The target is a DUF4387 domain-containing protein from Jannaschia, possibly just one domain of it.

Target sequence: MSELGQIVERIRSKNAGPFWITIDIFCNADGYERVVVIPTEVFAERLRASGLKRFDLPELNVVKISLPRPQIQGSARDRDMHGAALANVLTGMPVL

Starting nanobody (VHH), numbered sequentially along the chain: QVQLVETGGGLVQPGGSLRLSCAASGFTISKKVMGWARQVPGKGLEWVSYIKPDGTTYYQDSVKGRFTISRDNAKSTVYLQMNSLKPEDTAVYYCATSDLGVIFEAGMDSWGQGTQVTVSS

In silico complex, binder last:
Amino acid sequence: MSELGQIVERIRSKNAGPFWITIDIFCNADGYERVVVIPTEVFAERLRASGLKRFDLPELNVVKISLPRPQIQGSARDRDMHGAALANVLTGMPVL
Amino acid sequence: QVQLVETGGGLVQPGGSLRLSCAASGFTISKKVMGWARQVPGKGLEWVSYIKPDGTTYYQDSVKGRFTISRDNAKSTVYLQMNSLKPEDTAVYYCATSDLGVIFEAGMDSWGQGTQVTVSS
């Protein structure tokens, strides 16, 4: 069993404005074929999150996942690195 | 570093007009999807309009014919001209951009801080 980070080229995550955390899984063609078949529920369980929006971008070999953020985020936004840390959570995700 | 700053919000009577501006820095706006979304009180976030690098524009059905998105590449600025405003247009309006060409608000990578538009008599 491999970890997702061993399969893909790069995982980028960040706070995307006040409403979303975005995670981009950049793959080569072989990696994309393995990642695109992973059900969205597997990502949701790993991230302990709900309300995920998923975009499969085959022309770019990217799977993009966006998570809702809390409504009140203001004062802690620049000090809250939670969005940036989610790439690490997915990097260690086991993949069959 | 990507930065988006919205201006031009305010209070306006029904039937009035406003023009929102989004000043962008840290990237070339003509190479990215640029768009507007709004947070409507009591509702979720919804997209309003976007413009693709090739100049193609898209509008939510409820704003077609009333709103016009445009850009000035020399000024690195995107605009939303809002005419025939209705109370339902009351919202915080956000400018956003997508690195990867996703056109939905959930897929936007960078967002401004928002500007309030209030349509009330």

All structures and binding effects here are predictions rather than measurements, and they could be mistaken.

Round 1 tries G107R in the nanobody's CDR3, where the glycine only grazes the target's Phe55, Lys64 and Ser66. The mutant is predicted to bind far worse than the parent, here the starting design. It has no reliable docked structure. Arginine may be too large for the gap, and its positive charge would sit near Lys64.

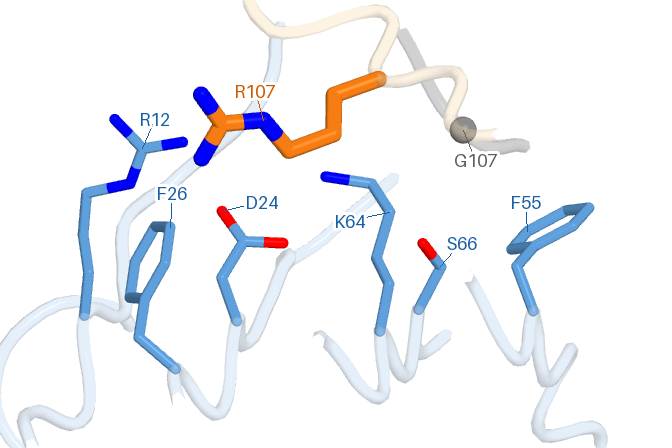
G107R overlaid on the parent's pose near target Phe55, Lys64 and Ser66, with the old side chain gray, the new one orange and target residues blue. Throughout, dashed lines are the polar contacts of just the one model drawn; the text goes by what most predictions agree on, which may be fewer bonds.

Round 2 combines A106P/S110K. Ala106 rests against the target's Trp20, Lys53 and Phe55 and hydrogen-bonds through its backbone to Ser66, while Ser110 brushes Lys14. The pair comes out behind in the prediction. Pro106 keeps alanine's contacts, but Lys110 finds no steady partner. The binder's Asp99 and Asp109 gain salt bridges to Lys14, while Asp109 loses its backbone bond there and Trp111 leaves Trp20. Either mutation could be responsible.

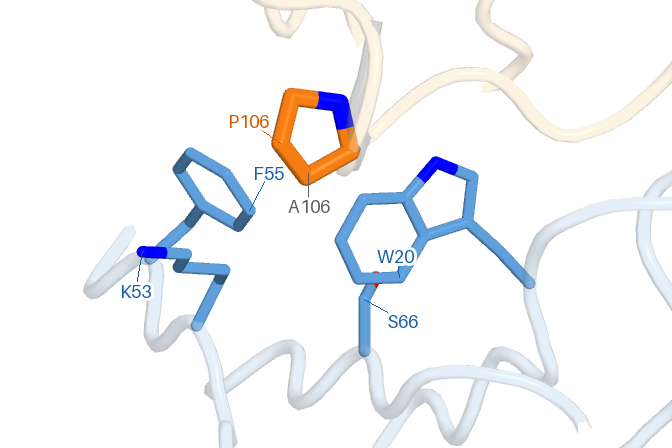
A106P with target Trp20, Lys53, Phe55 and Ser66.

Round 3, G107N, puts a smaller, neutral side chain on the glycine beside the target's Phe55, Lys64 and Ser66. This is predicted to impair binding severely, and the complex cannot be modelled with confidence. Charge alone therefore seems unlikely to explain the trouble at this position.

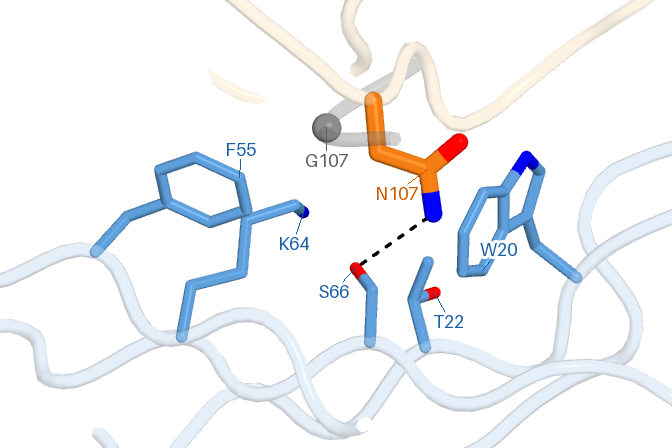
G107N with target Phe55, Lys64 and Ser66.

In round 4, L100R replaces a CDR3 leucine lying against the target's Asp24, Leu57 and Leu60. The variant falls far behind in the prediction, and its placement is uncertain. Arginine could in principle pair with Asp24, but the target's Arg12 and Lys64 are also nearby and probably make a long cation unwelcome.

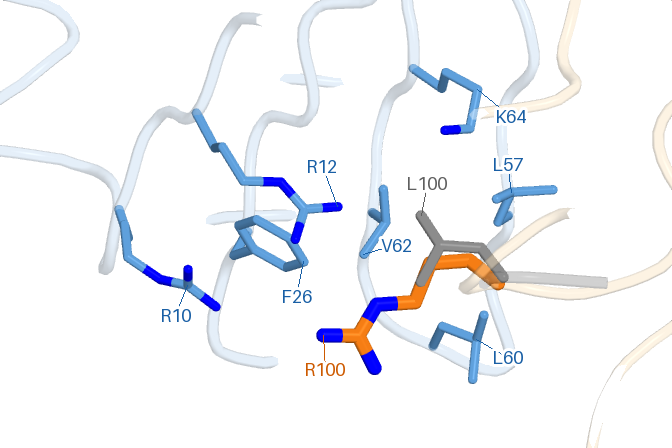
L100R among target Arg12, Leu57, Leu60 and Lys64.

Round 5 is F104E/E105L, also in CDR3. Phe104 leans on the target's Phe55, and Glu105 just reaches Trp20. The double mutant is predicted to bind better and becomes the parent. Glu104 still touches Phe55, Leu105 still only skims Trp20, and the binder's Trp111 loses contact with Pro18, so the contacts do not explain the gain. Leucine may be a better neighbor for tryptophan, but neither mutation is tested alone.

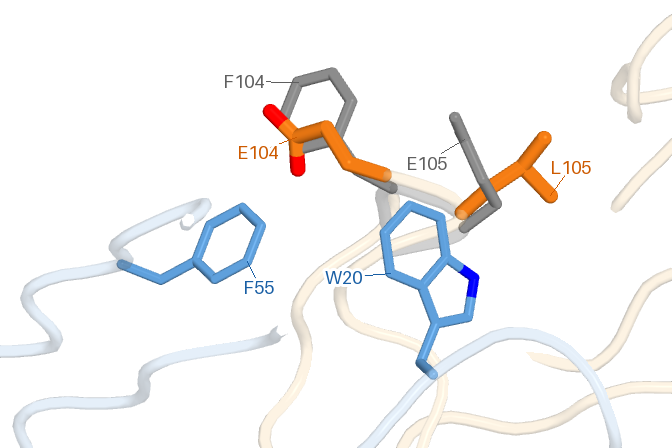
F104E/E105L with target Trp20 and Phe55.

Round 6 changes two CDR3 aspartates with D99V/D109N. Asp99 forms a salt bridge with the target's Arg12. Asp109 forms one with Lys64, makes a backbone hydrogen bond to Lys14, and sits close to the like-charged Asp24. The result is predicted to bind much worse. Val99 has no stable contact, while Asn109 keeps the backbone bond and adds a hydrogen bond to Asp24. Easing that repulsion apparently does not pay for the lost salt bridges.

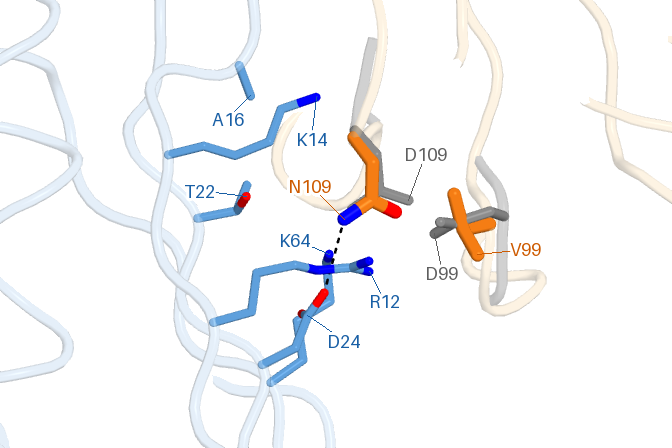
D99V/D109N with target Arg12, Lys14, Asp24 and Lys64.

Round 7, A106I/D109Y, alters the alanine nestled among the target's Trp20, Lys53 and Phe55, and the aspartate that engages Lys14 and Lys64. It comes out well behind in the prediction, without a dependable binding mode. Added bulk at either site and the missing negative charge are all plausible causes.

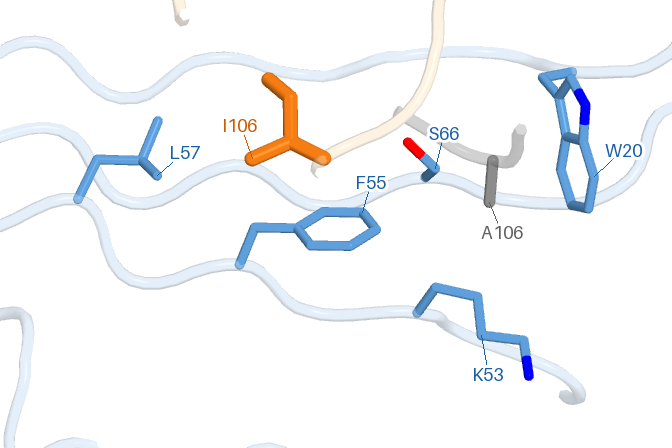
A106I overlaid on the parent's pose, with target Trp20, Lys53, Phe55 and Ser66.

Round 8 pairs L100I/D109S, changing the leucine on the target's Asp24, Leu57 and Leu60 and the aspartate bridging to Lys64. Together they are predicted to impair binding greatly. Ile100 stays on both leucines but trades Asp24 for Lys64, and Ser109 retains only the backbone bond to Lys14. The binder's Asp99 also ends up near Asp24, so less favorable electrostatics may contribute.

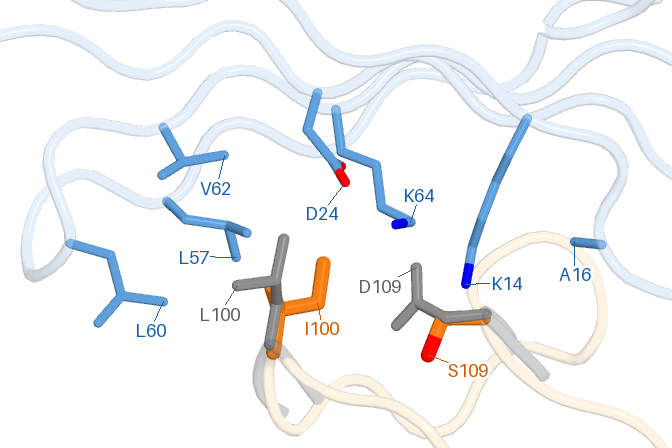
L100I/D109S with target Lys14, Asp24, Leu57, Leu60 and Lys64.

Round 9 tests G107I, offering a hydrophobic side chain where glycine lightly touches the target's Phe55, Lys64 and Ser66. The design is predicted to bind far worse, and no convincing complex emerges. Isoleucine branches right next to the backbone, which would be awkward if the loop runs close to the target here.

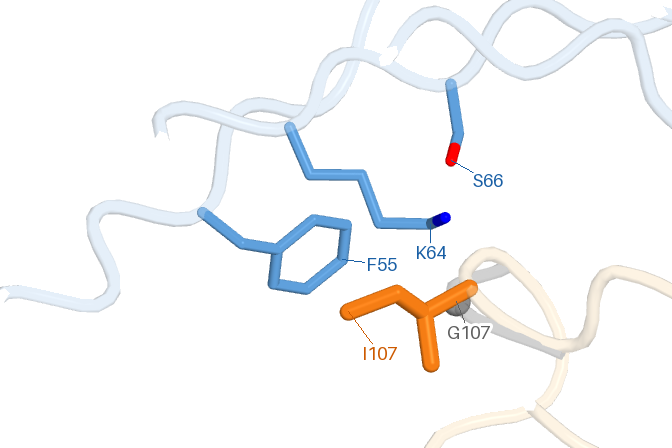
G107I with target Phe55, Lys64 and Ser66.

In round 10, G107P/D109L replaces that same glycine along with the aspartate contacting the target's Lys14 and Lys64. The variant lands far behind in the prediction, and its docking is unreliable. Proline restricts the backbone and leucine cannot form a salt bridge, so either could do the damage.

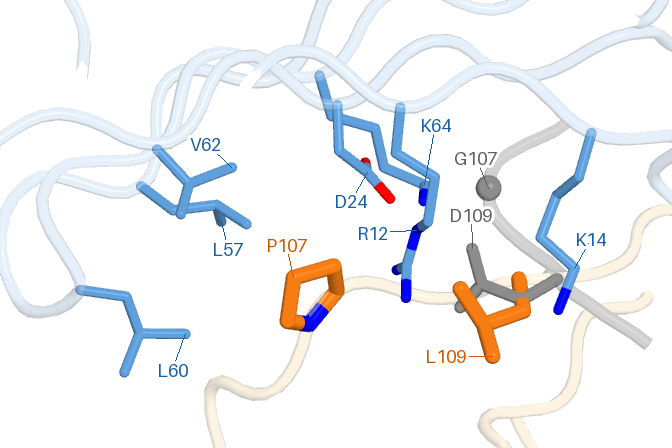
G107P/D109L with target Lys14, Asp24 and Lys64.

Round 11 is V102E/L105K. In CDR3, Val102 sits on the target's Phe55 and Leu57, and Leu105 is at the edge of Trp20. These mutations are predicted to impair binding heavily, leaving no trustworthy structure to inspect. Both put charges beside hydrophobic residues, and burying a carboxylate in valine's place could be especially costly, though the pair cannot establish that.

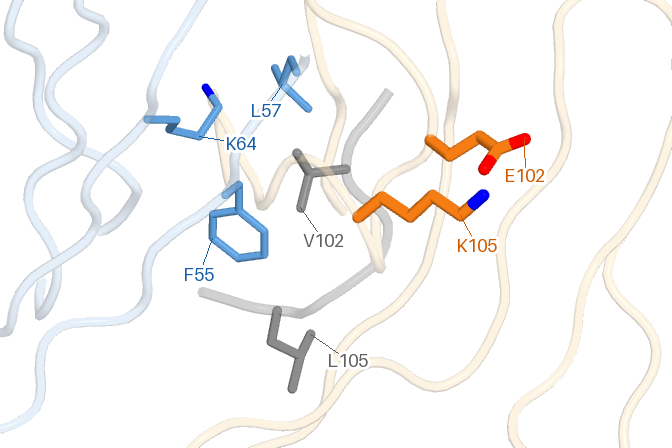
V102E/L105K with target Phe55, Leu57 and Lys64.

Round 12 brings in L100T/A106V, at the leucine touching the target's Asp24, Leu57 and Leu60 and the alanine touching Trp20, Lys53 and Phe55. The combination is predicted to bind worse. Thr100 reaches only Leu57, Val106 preserves alanine's contacts, and the binder's Gly107 gains a backbone hydrogen bond to Lys64. Threonine may give up packing without supplying a polar bond in return, although the larger valine could also be a burden.

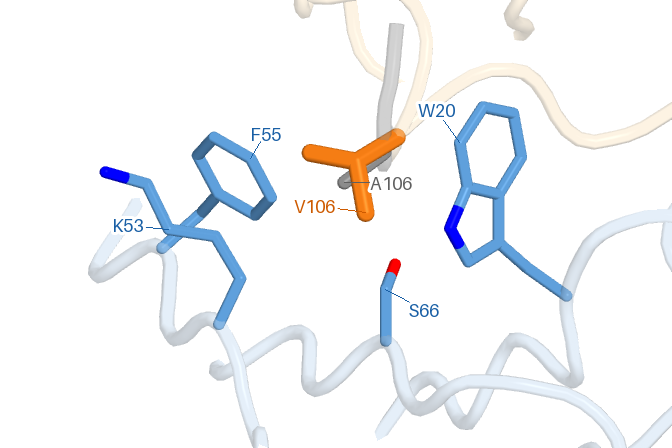
A106V with target Trp20, Lys53, Phe55 and Ser66.

Round 13 uses G107L on the glycine facing the target's Phe55, Lys64 and Ser66. It trails the parent by a wide margin in the prediction. Leu107 does pack against Phe55 and Lys64, but the binder's Leu100 leaves Asp24 and Asp109 loses its backbone bond to Lys14. Lys14 instead packs against Asp109 and forms a salt bridge with Asp99. The loop appears to shift to make room.

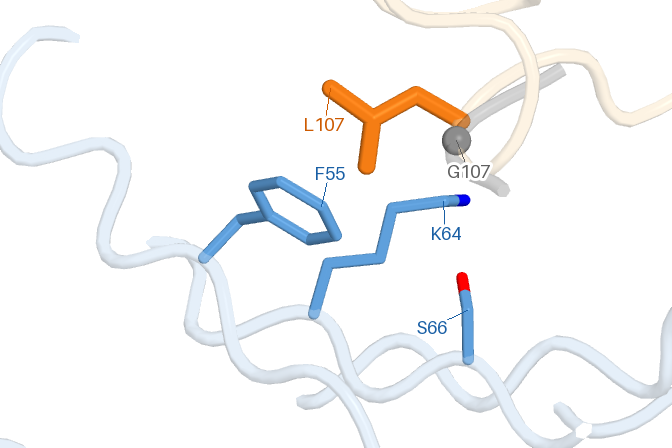
G107L with target Phe55, Lys64 and Ser66.

Round 14, D99L/D109S, swaps out the aspartates paired with the target's Arg12 and Lys64. The mutant is predicted to bind worse. Leu99 makes no lasting contact, and Ser109 holds only the backbone bond to Lys14. The missing salt bridges are the likely cost, though the contacts do not show why the penalty is milder than in round 6.

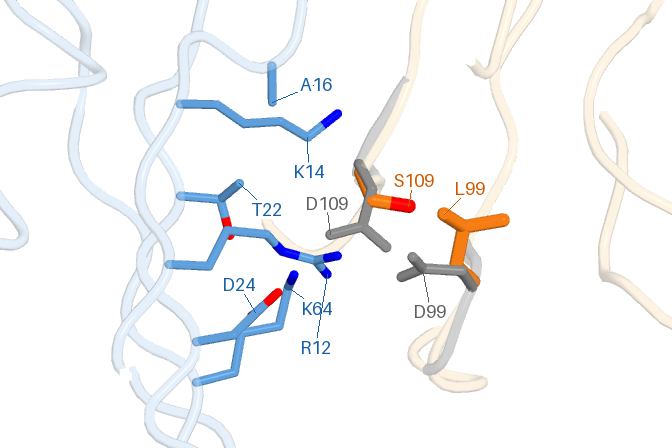
D99L/D109S with target Arg12, Lys14, Asp24 and Lys64.

Round 15 introduces an aromatic ring with G107Y, where glycine has only glancing contact with the target's Phe55, Lys64 and Ser66. This is predicted to impair binding sharply. Tyr107 lies against Phe55 and Lys64, but the binder's Asp99 loses its bridge to Arg12, Leu100 comes off Asp24, and Val102 comes off Phe55. As with leucine, new local packing seems to displace the rest of the loop.

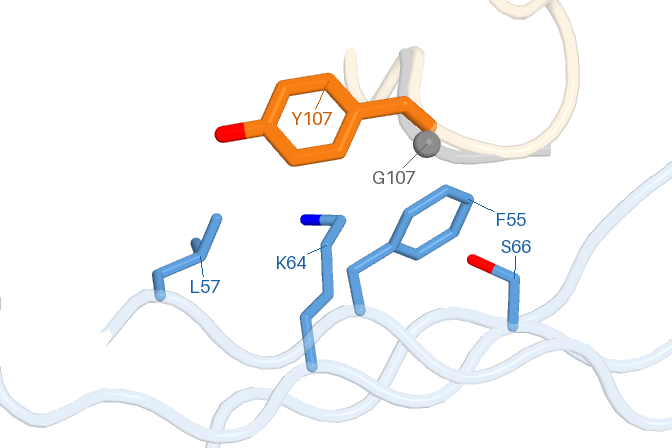
G107Y with target Phe55, Leu57, Lys64 and Ser66.

Round 16 moves to CDR2 with Y58R, at a tyrosine that has no consistent contact with the target. The variant comes out about level in the prediction and is not carried forward. Arg58 makes no steady contact either, as expected for a position outside the interface.

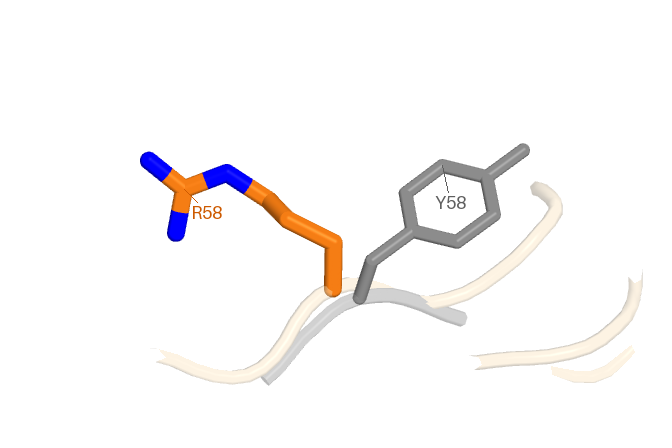
Y58R, with no target residue close enough to be drawn.

Round 17 tries L100N on the leucine that meets the target's Asp24, Leu57 and Leu60. It comes out ahead in the prediction and becomes the parent. Asn100 hydrogen-bonds to Asp24 and Lys64 and packs against Leu57 and Lys64. The binder's Gly107 gains a backbone bond to Lys64 and Asp109 gains a hydrogen bond to Thr22, although Ala106 leaves Phe55 and Asp99 draws near Asp24. An amide can both donate and accept hydrogen bonds, which probably suits a site between an acid and a base better than leucine does.

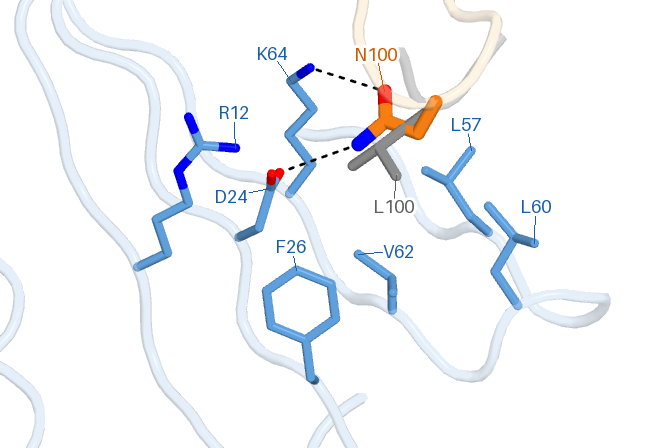
L100N with target Asp24, Leu57, Leu60 and Lys64.

Round 18 is L105F, enlarging a leucine that in this parent packs against the target's Trp20. The mutant is predicted to bind worse. Phe105 makes a backbone hydrogen bond to Trp20 in place of that packing. The binder's Ala106 regains Phe55, but Trp111 loses Trp20 and Asn100 stops packing on Lys64. The ring may fit less well than leucine and unsettle its neighbors.

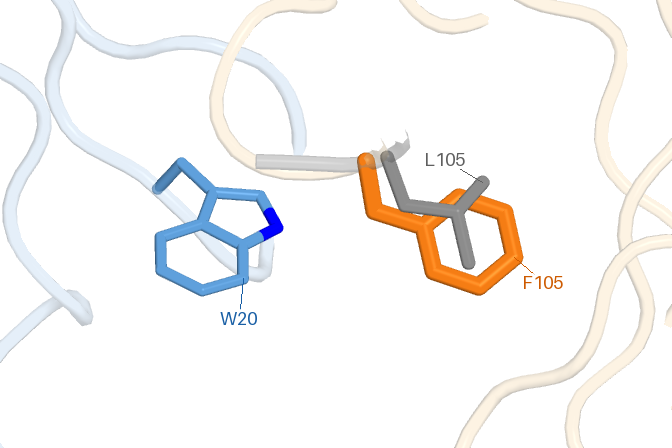
L105F beside target Trp20.

Round 19 combines D99G/S110K. Asp99 bridges to the target's Arg12 while lying near Asp24, and Ser110 now hydrogen-bonds to Lys14. The pair is predicted to bind much worse. Neither new residue holds a contact, and the binder's Asn100 loses its hydrogen bonds to Asp24 and Lys64 and its packing on Lys64, while Ala106 returns to Phe55. A looser backbone, the lost acid and a new positive charge near Lys14 could each play a part.

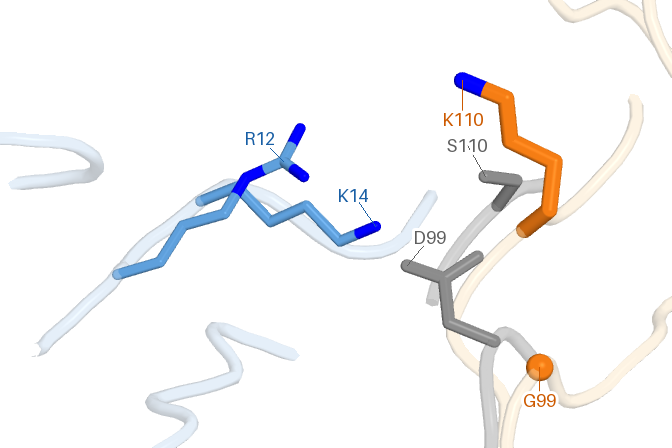
D99G/S110K with target Arg12 and Lys14.

The best design overall is the one from round 17, carrying L100N/F104E/E105L. It is predicted to bind far better than the starting nanobody, with a confidently modelled interface.

Final sequence: QVQLVETGGGLVQPGGSLRLSCAASGFTISKKVMGWARQVPGKGLEWVSYIKPDGTTYYQDSVKGRFTISRDNAKSTVYLQMNSLKPEDTAVYYCATSDNGVIELAGMDSWGQGTQVTVSS

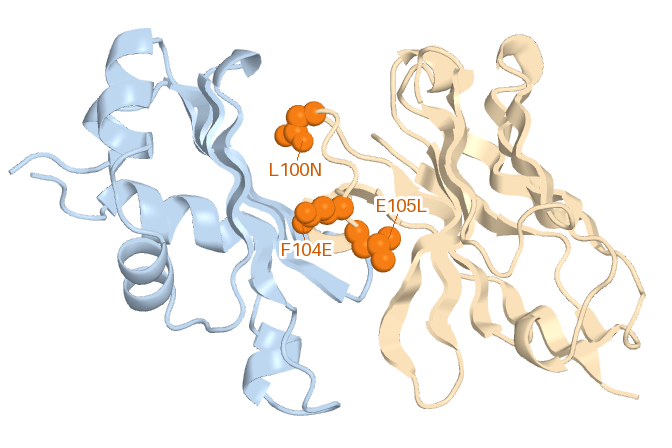
The final complex, with the target pale blue, the binder pale orange and side chains that differ from the start as orange spheres.

The predictions favor a binder that lays CDR3 across the target's strands and matches both their charged and hydrophobic patches. On the charged side, that means binder Asp99 facing Arg12, Asp109 facing Lys64 and Thr22, and a compact amide, Asn100, linking Asp24 and Lys64. Binder Ser110 and the backbone of Asp109 hold Lys14. Every variant lacking either aspartate falls behind, though each also carries another mutation.

On the hydrophobic side, the favored design puts binder Val102 on Phe55 and Leu57, and Leu105 and a small Ala106 on Trp20, with the Ala106 backbone bonded to Ser66. Position 104 can be glutamate and still touch Phe55, at least alongside Leu105. The framework contributes too, with Leu45, Tyr94 and Trp111 gathered around the target's Phe19, though these positions are untested.

The clearest predicted preference is glycine at binder position 107, where every replacement tried is heavily penalized, probably because the loop must lie close to the target. The predictions also argue against arginine at 100 and phenylalanine at 105 and, less firmly because they come from paired mutations, against charge at 102, larger residues at 106 and lysine at 110.